Tuning a minibinder against an MBL fold metallo-hydrolase

The chosen site on this MBL fold metallo-hydrolase from Actinomycetes offers nonpolar strand side chains bordered by loops containing glycines, histidines and acidic residues. A binder has to cover the greasy surface without burying polar groups that lack a hydrogen-bonding partner.

Target sequence: MGFGGGATILAIPGHTDGSIAVHLPEHGVLFTGDAVAQIDGKAVPGVFNTDREKLLASFRRLAALDVEIACFGHTDPFTHDAGKKLRAAA

Starting binder, 68 residues: MEWTVTDIAVAITREDGIPVLVVTFFGRDPDGTERSTYTQPQRFSSEAEARRLARLLARIRREHFLRR

Computed backbone of the complex, before any changes:
């Protein structure tokens, strides 16, 4: 494991071309913005996107991350098993 | 045009009695321009869960961004 563990900016185009996620790898925390939402405990791709194909590609890249906690733009966060839940929806 | 995070700020507020966490990421892009972004409000089912994440973020800030 290298340095860092602070915060990493990830480009996640699709909602807008400049959309970003913030990944805190040391503690497995991810902030997805509007690229991801949670409905009834399940992750879903965000809506109202400028480019749905880019969004889905971005969503899959986020789903590959090993994270415990994920925070979204409109809905309650996942406070455990976030990576598993993202992968189940990818 | 990716920027690097240089600091994190966390605020806990309430909306209709529900604890809400707002996180601000500060950073600098490759040309040295300072910038920031903040999350949409993160709603939690309990104050304890909101404060747990806030404490985790404060620890990350202390370990990686602040100097005492």

All structures and binding outcomes described here were computed, and none was measured. Each variant was built on the best design up to that point, called the parent, and compared with it. Mutations always refer to the binder.

1. Phe25Leu, Pro41Ile and Leu56Tyr: predicted binding deteriorated versus the parent. On the binder's second strand, Phe25 had rested against target Val22 and Phe31, while helical Leu56 met target His27 and Pro41 had no lasting contact. The variant could not be placed reliably on the target. Losing an aromatic ring from the nonpolar patch may have hurt, but the three effects could not be separated.

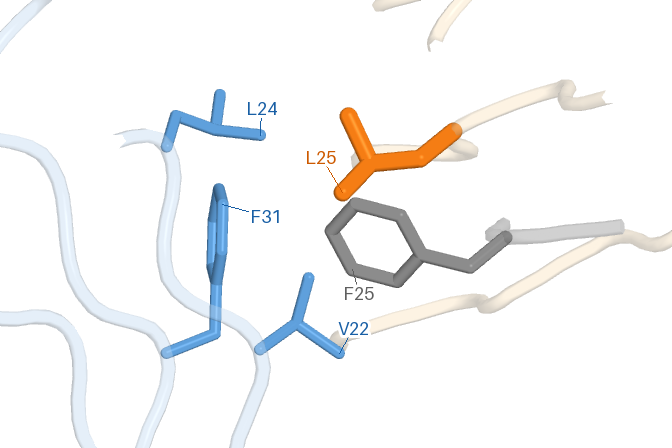
Phe25Leu near target Val22, Leu24 and Phe31, with the old side chain gray, the new one orange and target residues blue. Throughout, dashed lines are the polar contacts of just the one model drawn; the discussion ignores those that don't recur across predictions.

2. Relative to the parent, Thr6Val with Tyr38Phe seemed to favor complex formation in the prediction. Position 6, on the first strand, stayed out of contact. On the third strand, Tyr38 had found no stable partner, whereas Phe38 lay against target Ile20 and Val22, and binder Gln40 gained hydrogen bonds to the backbone of target Gly33 and Cys71. Removing the hydroxyl plausibly made the ring easier to bury, though Val6 may also have contributed. Both mutations were carried forward.

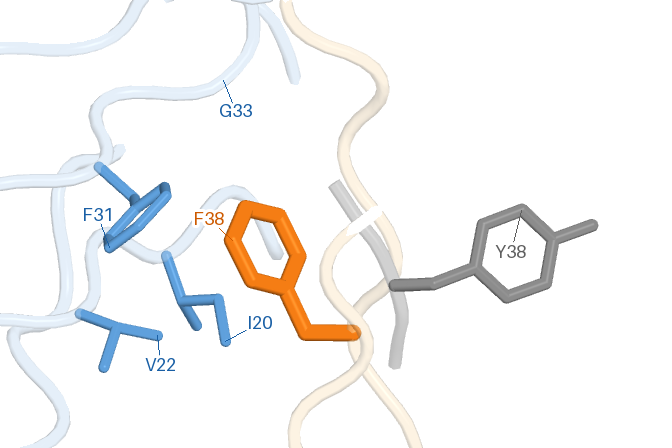
Tyr38Phe beside target Ile20, Val22, Phe31 and Gly33.

3. Taken alone, Val23Leu was predicted to bind less tightly than the parent. Both side chains reached target Phe31 from the second strand, but with leucine the binder shifted, and its Gln40 lost the hydrogen bond to target Cys71. The longer side chain probably fitted this space less well than compact, strand-friendly valine.

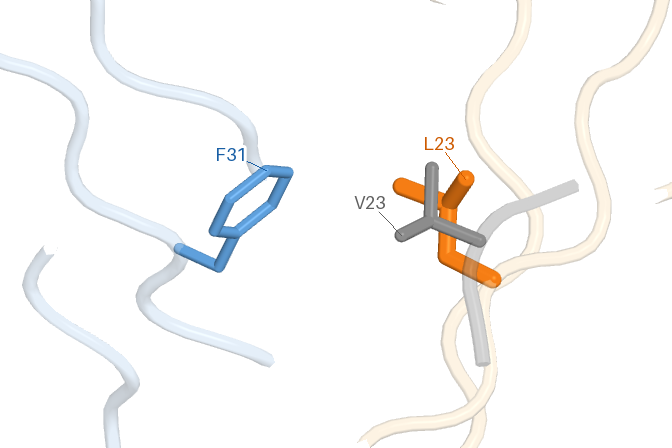
Val23Leu beside target Phe31.

4. Where Phe25Leu, Phe38Tyr and Arg59Asn were made together, predicted affinity fell sharply. The two phenylalanines had covered target Ile20, Val22 and Phe31 between them, while helical Arg59 only grazed target His27. No dependable binding arrangement emerged. Disturbing both rings was a likely cause, but no single mutation could be blamed.

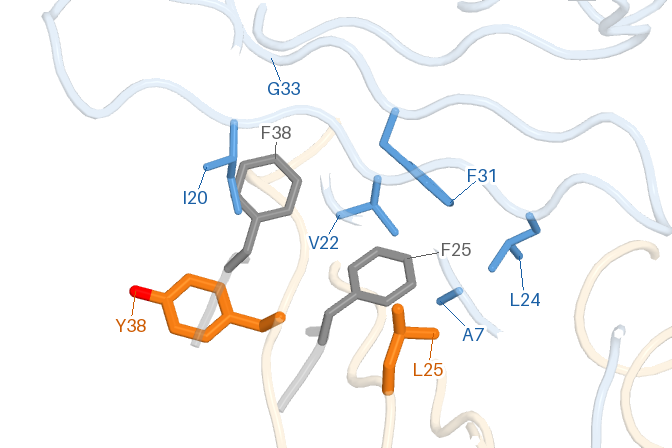
Phe25Leu and Phe38Tyr among target Ala7, Ile20, Val22, Leu24, Phe31 and Gly33.

5. If tested, Glu2Leu with Gln40Arg and Phe65Met was expected to come out behind the parent. All three positions lost their contacts: Glu2 with target Ile9, Phe65 with target Gly5, and Gln40 with a network that included hydrogen bonds to the backbone of target Gly33, Cys71 and Phe72. A neutral amide can both donate and accept such bonds, so the longer, charged arginine may have been a poor substitute, although it was not tried separately.

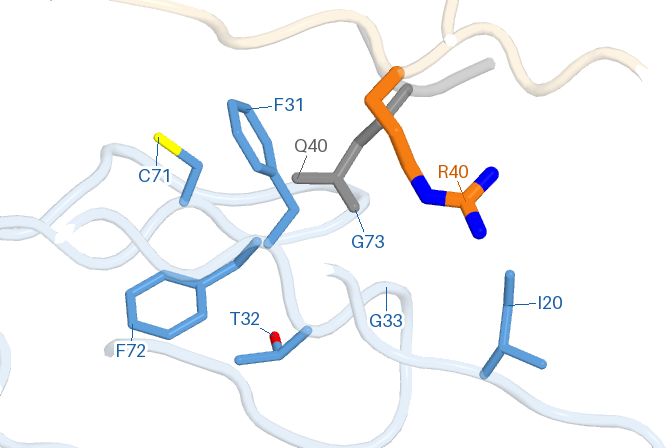
Gln40Arg near target Ile20, Phe31, Thr32, Gly33, Cys71, Phe72 and Gly73.

6. Arg68Gln: predicted binding held steady. Neither side chain at the binder's C-terminus engaged the target, so the charge there appeared to matter little. Some contacts rearranged elsewhere, and the parent was retained.

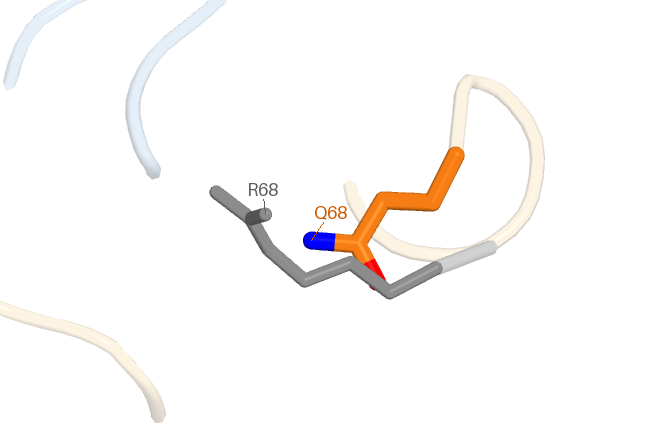
Arg68Gln, with the old binder overlaid on the new pose and no target residue close enough to draw.

7. Relative to the parent, His64Leu seemed to disfavor the modelled complex. Late in the helix, His64 had lain against target Gly5 and Gly6 and formed a hydrogen bond with target Glu26. Leucine merely brushed Gly6. This exposed loop probably suited a flat, polar ring better than a purely nonpolar side chain.

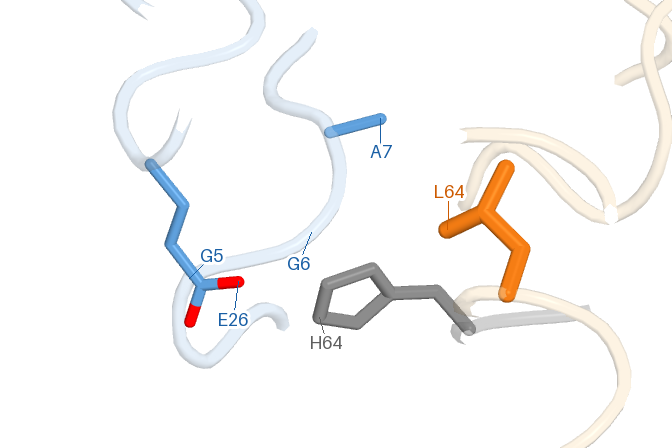
His64Leu near target Gly5, Gly6, Ala7 and Glu26.

8. Taken together, Met1Pro, Glu2Asn and Arg68Gln were predicted to bind more tightly than the parent. Met1 had made no steady contact, but Pro1 settled against target Ile9, Leu10, Ala11 and Ile20. Asn2 gave up the contact of Glu2 with target Ile9, and Gln68 remained free. Since Arg68Gln alone had been neutral, the gain probably came from the N-terminal pair, perhaps through proline's rigid, nonpolar ring. All three were kept.

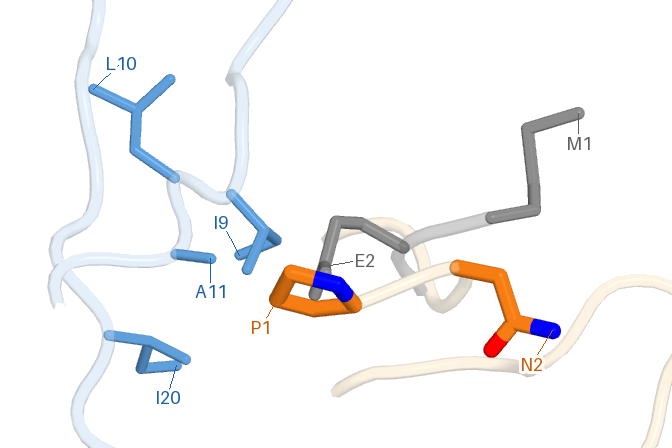
Met1Pro and Glu2Asn near target Ile9, Leu10, Ala11 and Ile20, with the old binder overlaid on the new pose.

9. Where Ser45Tyr was made, predicted affinity climbed. In the loop after the third strand, Ser45 had hydrogen-bonded to target Asp76. Tyrosine instead stacked against target Asp76 and Pro77, and aromatic rings often pair well with proline. Meanwhile, binder Pro1 lost contacts as Trp3 and Val5 formed backbone hydrogen bonds with target Ile9 and Ala7. The gain may have reflected both the broader loop contact and this strand pairing. The variant became the parent.

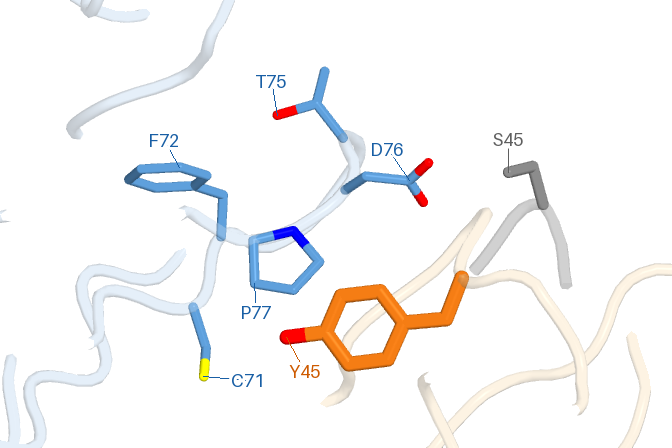
Ser45Tyr near target Cys71, Phe72, Thr75, Asp76 and Pro77, with the old binder overlaid on the new pose.

10. If tested, Phe38Tyr was expected to come out far behind the parent. The ring moved from target Ile9 and Ile20 to Ile20 and Val22, and the N-terminal strand pairing disappeared. Because only a hydroxyl had been added, the result suggested that this nonpolar spot tolerated it poorly. It also supported a role for Phe38 in variant 2.

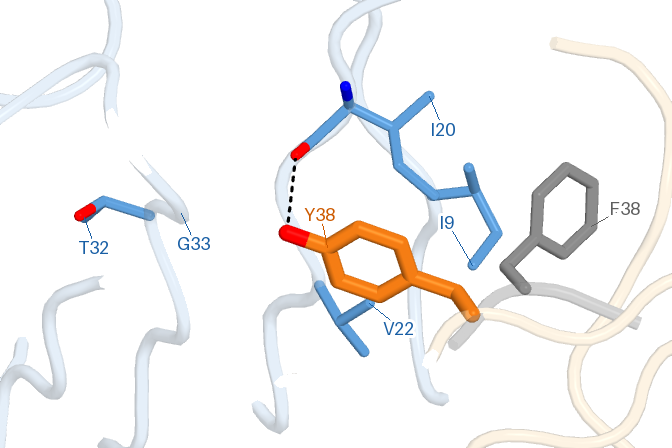
Phe38Tyr among target Ile9, Ile20, Val22, Thr32 and Gly33.

11. Pro41Thr: computed binding deteriorated versus the parent. Proline in the third strand had only skimmed target Phe72 and Gly73, and threonine skimmed Gly73 alone, so local contacts explained little. The N-terminal pairing was lost again, suggesting that proline's constrained backbone helped position the binder.

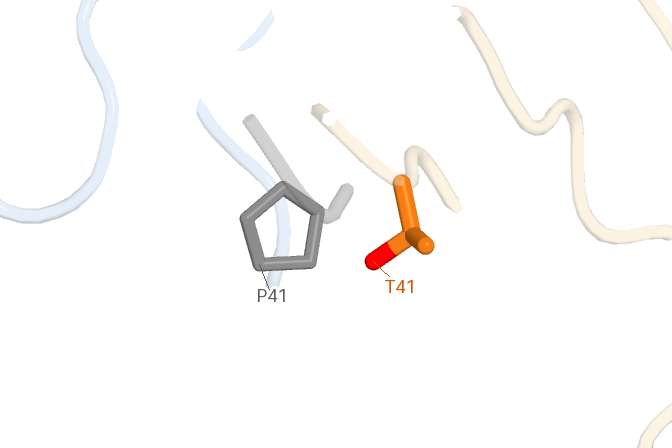
Pro41Thr, with no target residue close enough to draw.

12. Relative to the parent, Glu49Thr seemed to favor complex formation in the model. Early in the helix, Glu49 had scarcely reached target Thr79. Threonine rested on target Pro77, as did binder Leu53, and binder Tyr45 gained a hydrogen bond to the backbone of target Phe72. A short, uncharged side chain likely let the helix sit closer to a loop bearing the target's acidic Asp76. Thr49 was carried forward.

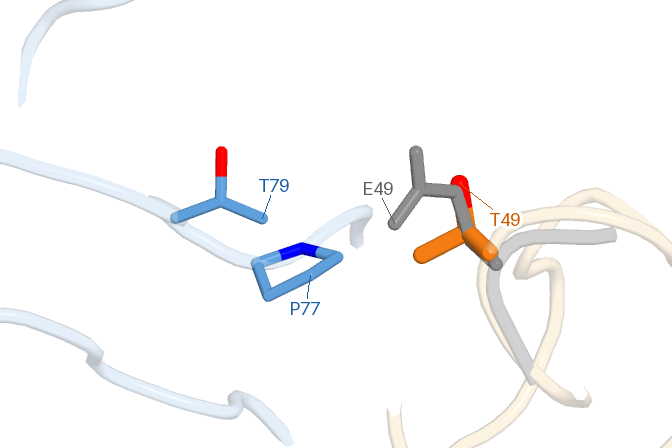
Glu49Thr near target Pro77 and Thr79.

13. Taken alone, Phe44Trp was predicted to bind much less tightly than the parent. Either ring at this loop position contacted target His74, so the larger one gained no new partner, while the N-terminal pairing was lost. Extra bulk may have disturbed the fit, but the local contacts did not account for so large a drop.

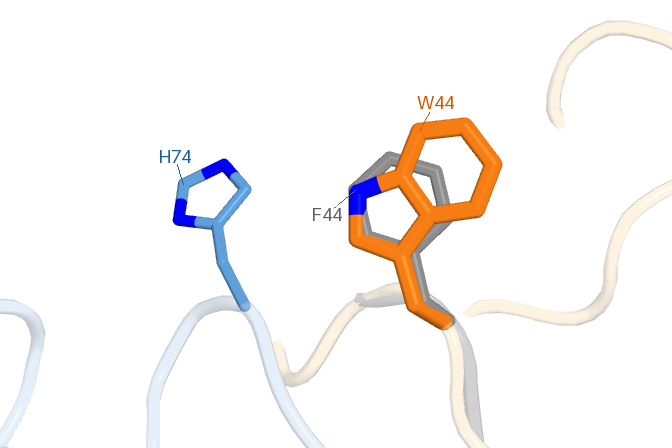
Phe44Trp beside target His74.

14. Where Pro41Trp and His64Phe were combined, predicted affinity dropped steeply. Trp41 remained at the fringe of the interface, like the proline. His64 had by now been resting on target Phe3, and Phe64 extended that contact to target Gly2 and Gly4. However, the binder shifted and lost its N-terminal pairing. Both positions had resisted substitution before, so either mutation could have been responsible.

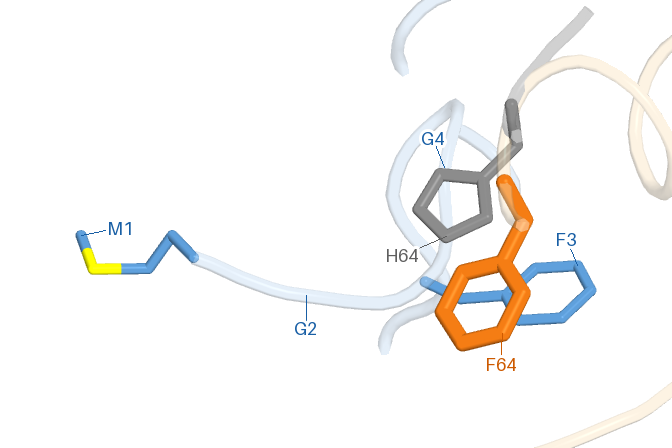
His64Phe near target Met1, Gly2, Phe3 and Gly4.

15. If tested, Gln40Gly with Tyr45Asp and Glu63Gln was expected to fall far behind the parent. Gly40 replaced glutamine's contacts at target Ile20 with backbone hydrogen bonds to target Phe72 and Gly73. Asp45 abandoned tyrosine's hold on target Phe72, Thr75, Asp76 and Pro77, and helical Gln63 lost the hydrogen bond to target His27. The binder moved and its N-terminal pairing broke. Repulsion between Asp45 and target Asp76 was one possible factor among several.

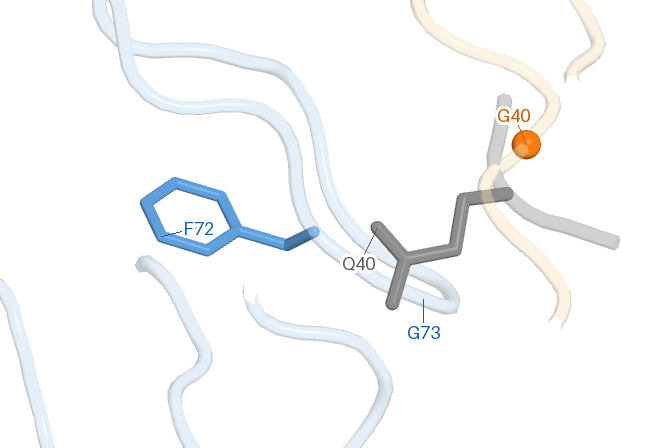
Gln40Gly near target Phe72 and Gly73, with the old binder overlaid on the new pose.

16. Ile60Thr: predicted binding deteriorated severely. From the helix, Ile60 had contacted target Phe3, Leu24 and His27. Threonine kept Leu24, reached target Gly6 and hydrogen-bonded to His27, but it lost Phe3, and the binder shifted out of its N-terminal pairing. The new hydrogen bond apparently could not repay the loss of nonpolar bulk.

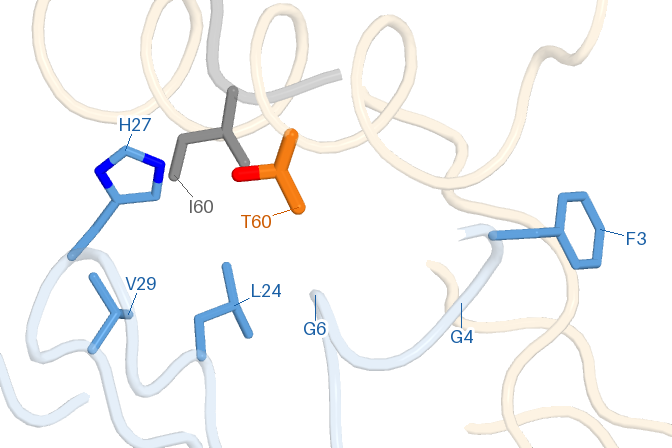
Ile60Thr among target Phe3, Gly4, Gly6, Leu24, His27 and Val29.

The best design was variant 12, which carried Met1Pro, Glu2Asn, Thr6Val, Tyr38Phe, Ser45Tyr, Glu49Thr and Arg68Gln. It was predicted to bind far better than the starting binder, with a confidently modelled interface.

Final sequence: PNWTVVDIAVAITREDGIPVLVVTFFGRDPDGTERSTFTQPQRFYSEATARRLARLLARIRREHFLRQ

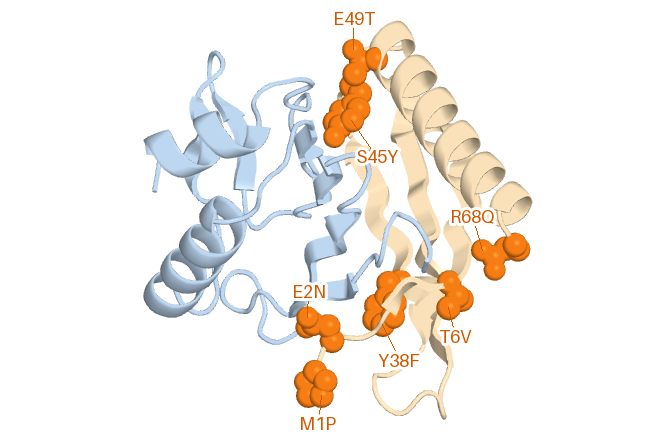
The final complex, with the target pale blue, the binder pale orange and side chains that differ from the start as orange spheres.

The predictions favored a nonpolar center, with binder Val23, Phe25 and Leu57 covering target Phe31, Phe38 on target Ile9 and Ile20, and Ile60 against target Phe3 and Leu24. On one flank, they favored backbone pairing of binder Trp3 and Val5 with the target's Ala7 to Ile9 stretch, which many poorer variants lost. On the other, they favored an aromatic Tyr45 and a small, neutral Thr49 around target Pro77, with Phe44 beside target His74. Polar side chains had their place where partners were available: binder Gln40 with the target backbone, Glu63 with target His27, and Arg67 in a salt bridge with target Glu26. The predictions argued against a hydroxyl on the ring at binder position 38, a small polar residue at 60, larger side chains at 23 and 44, and the replacements tried for Pro41 and His64.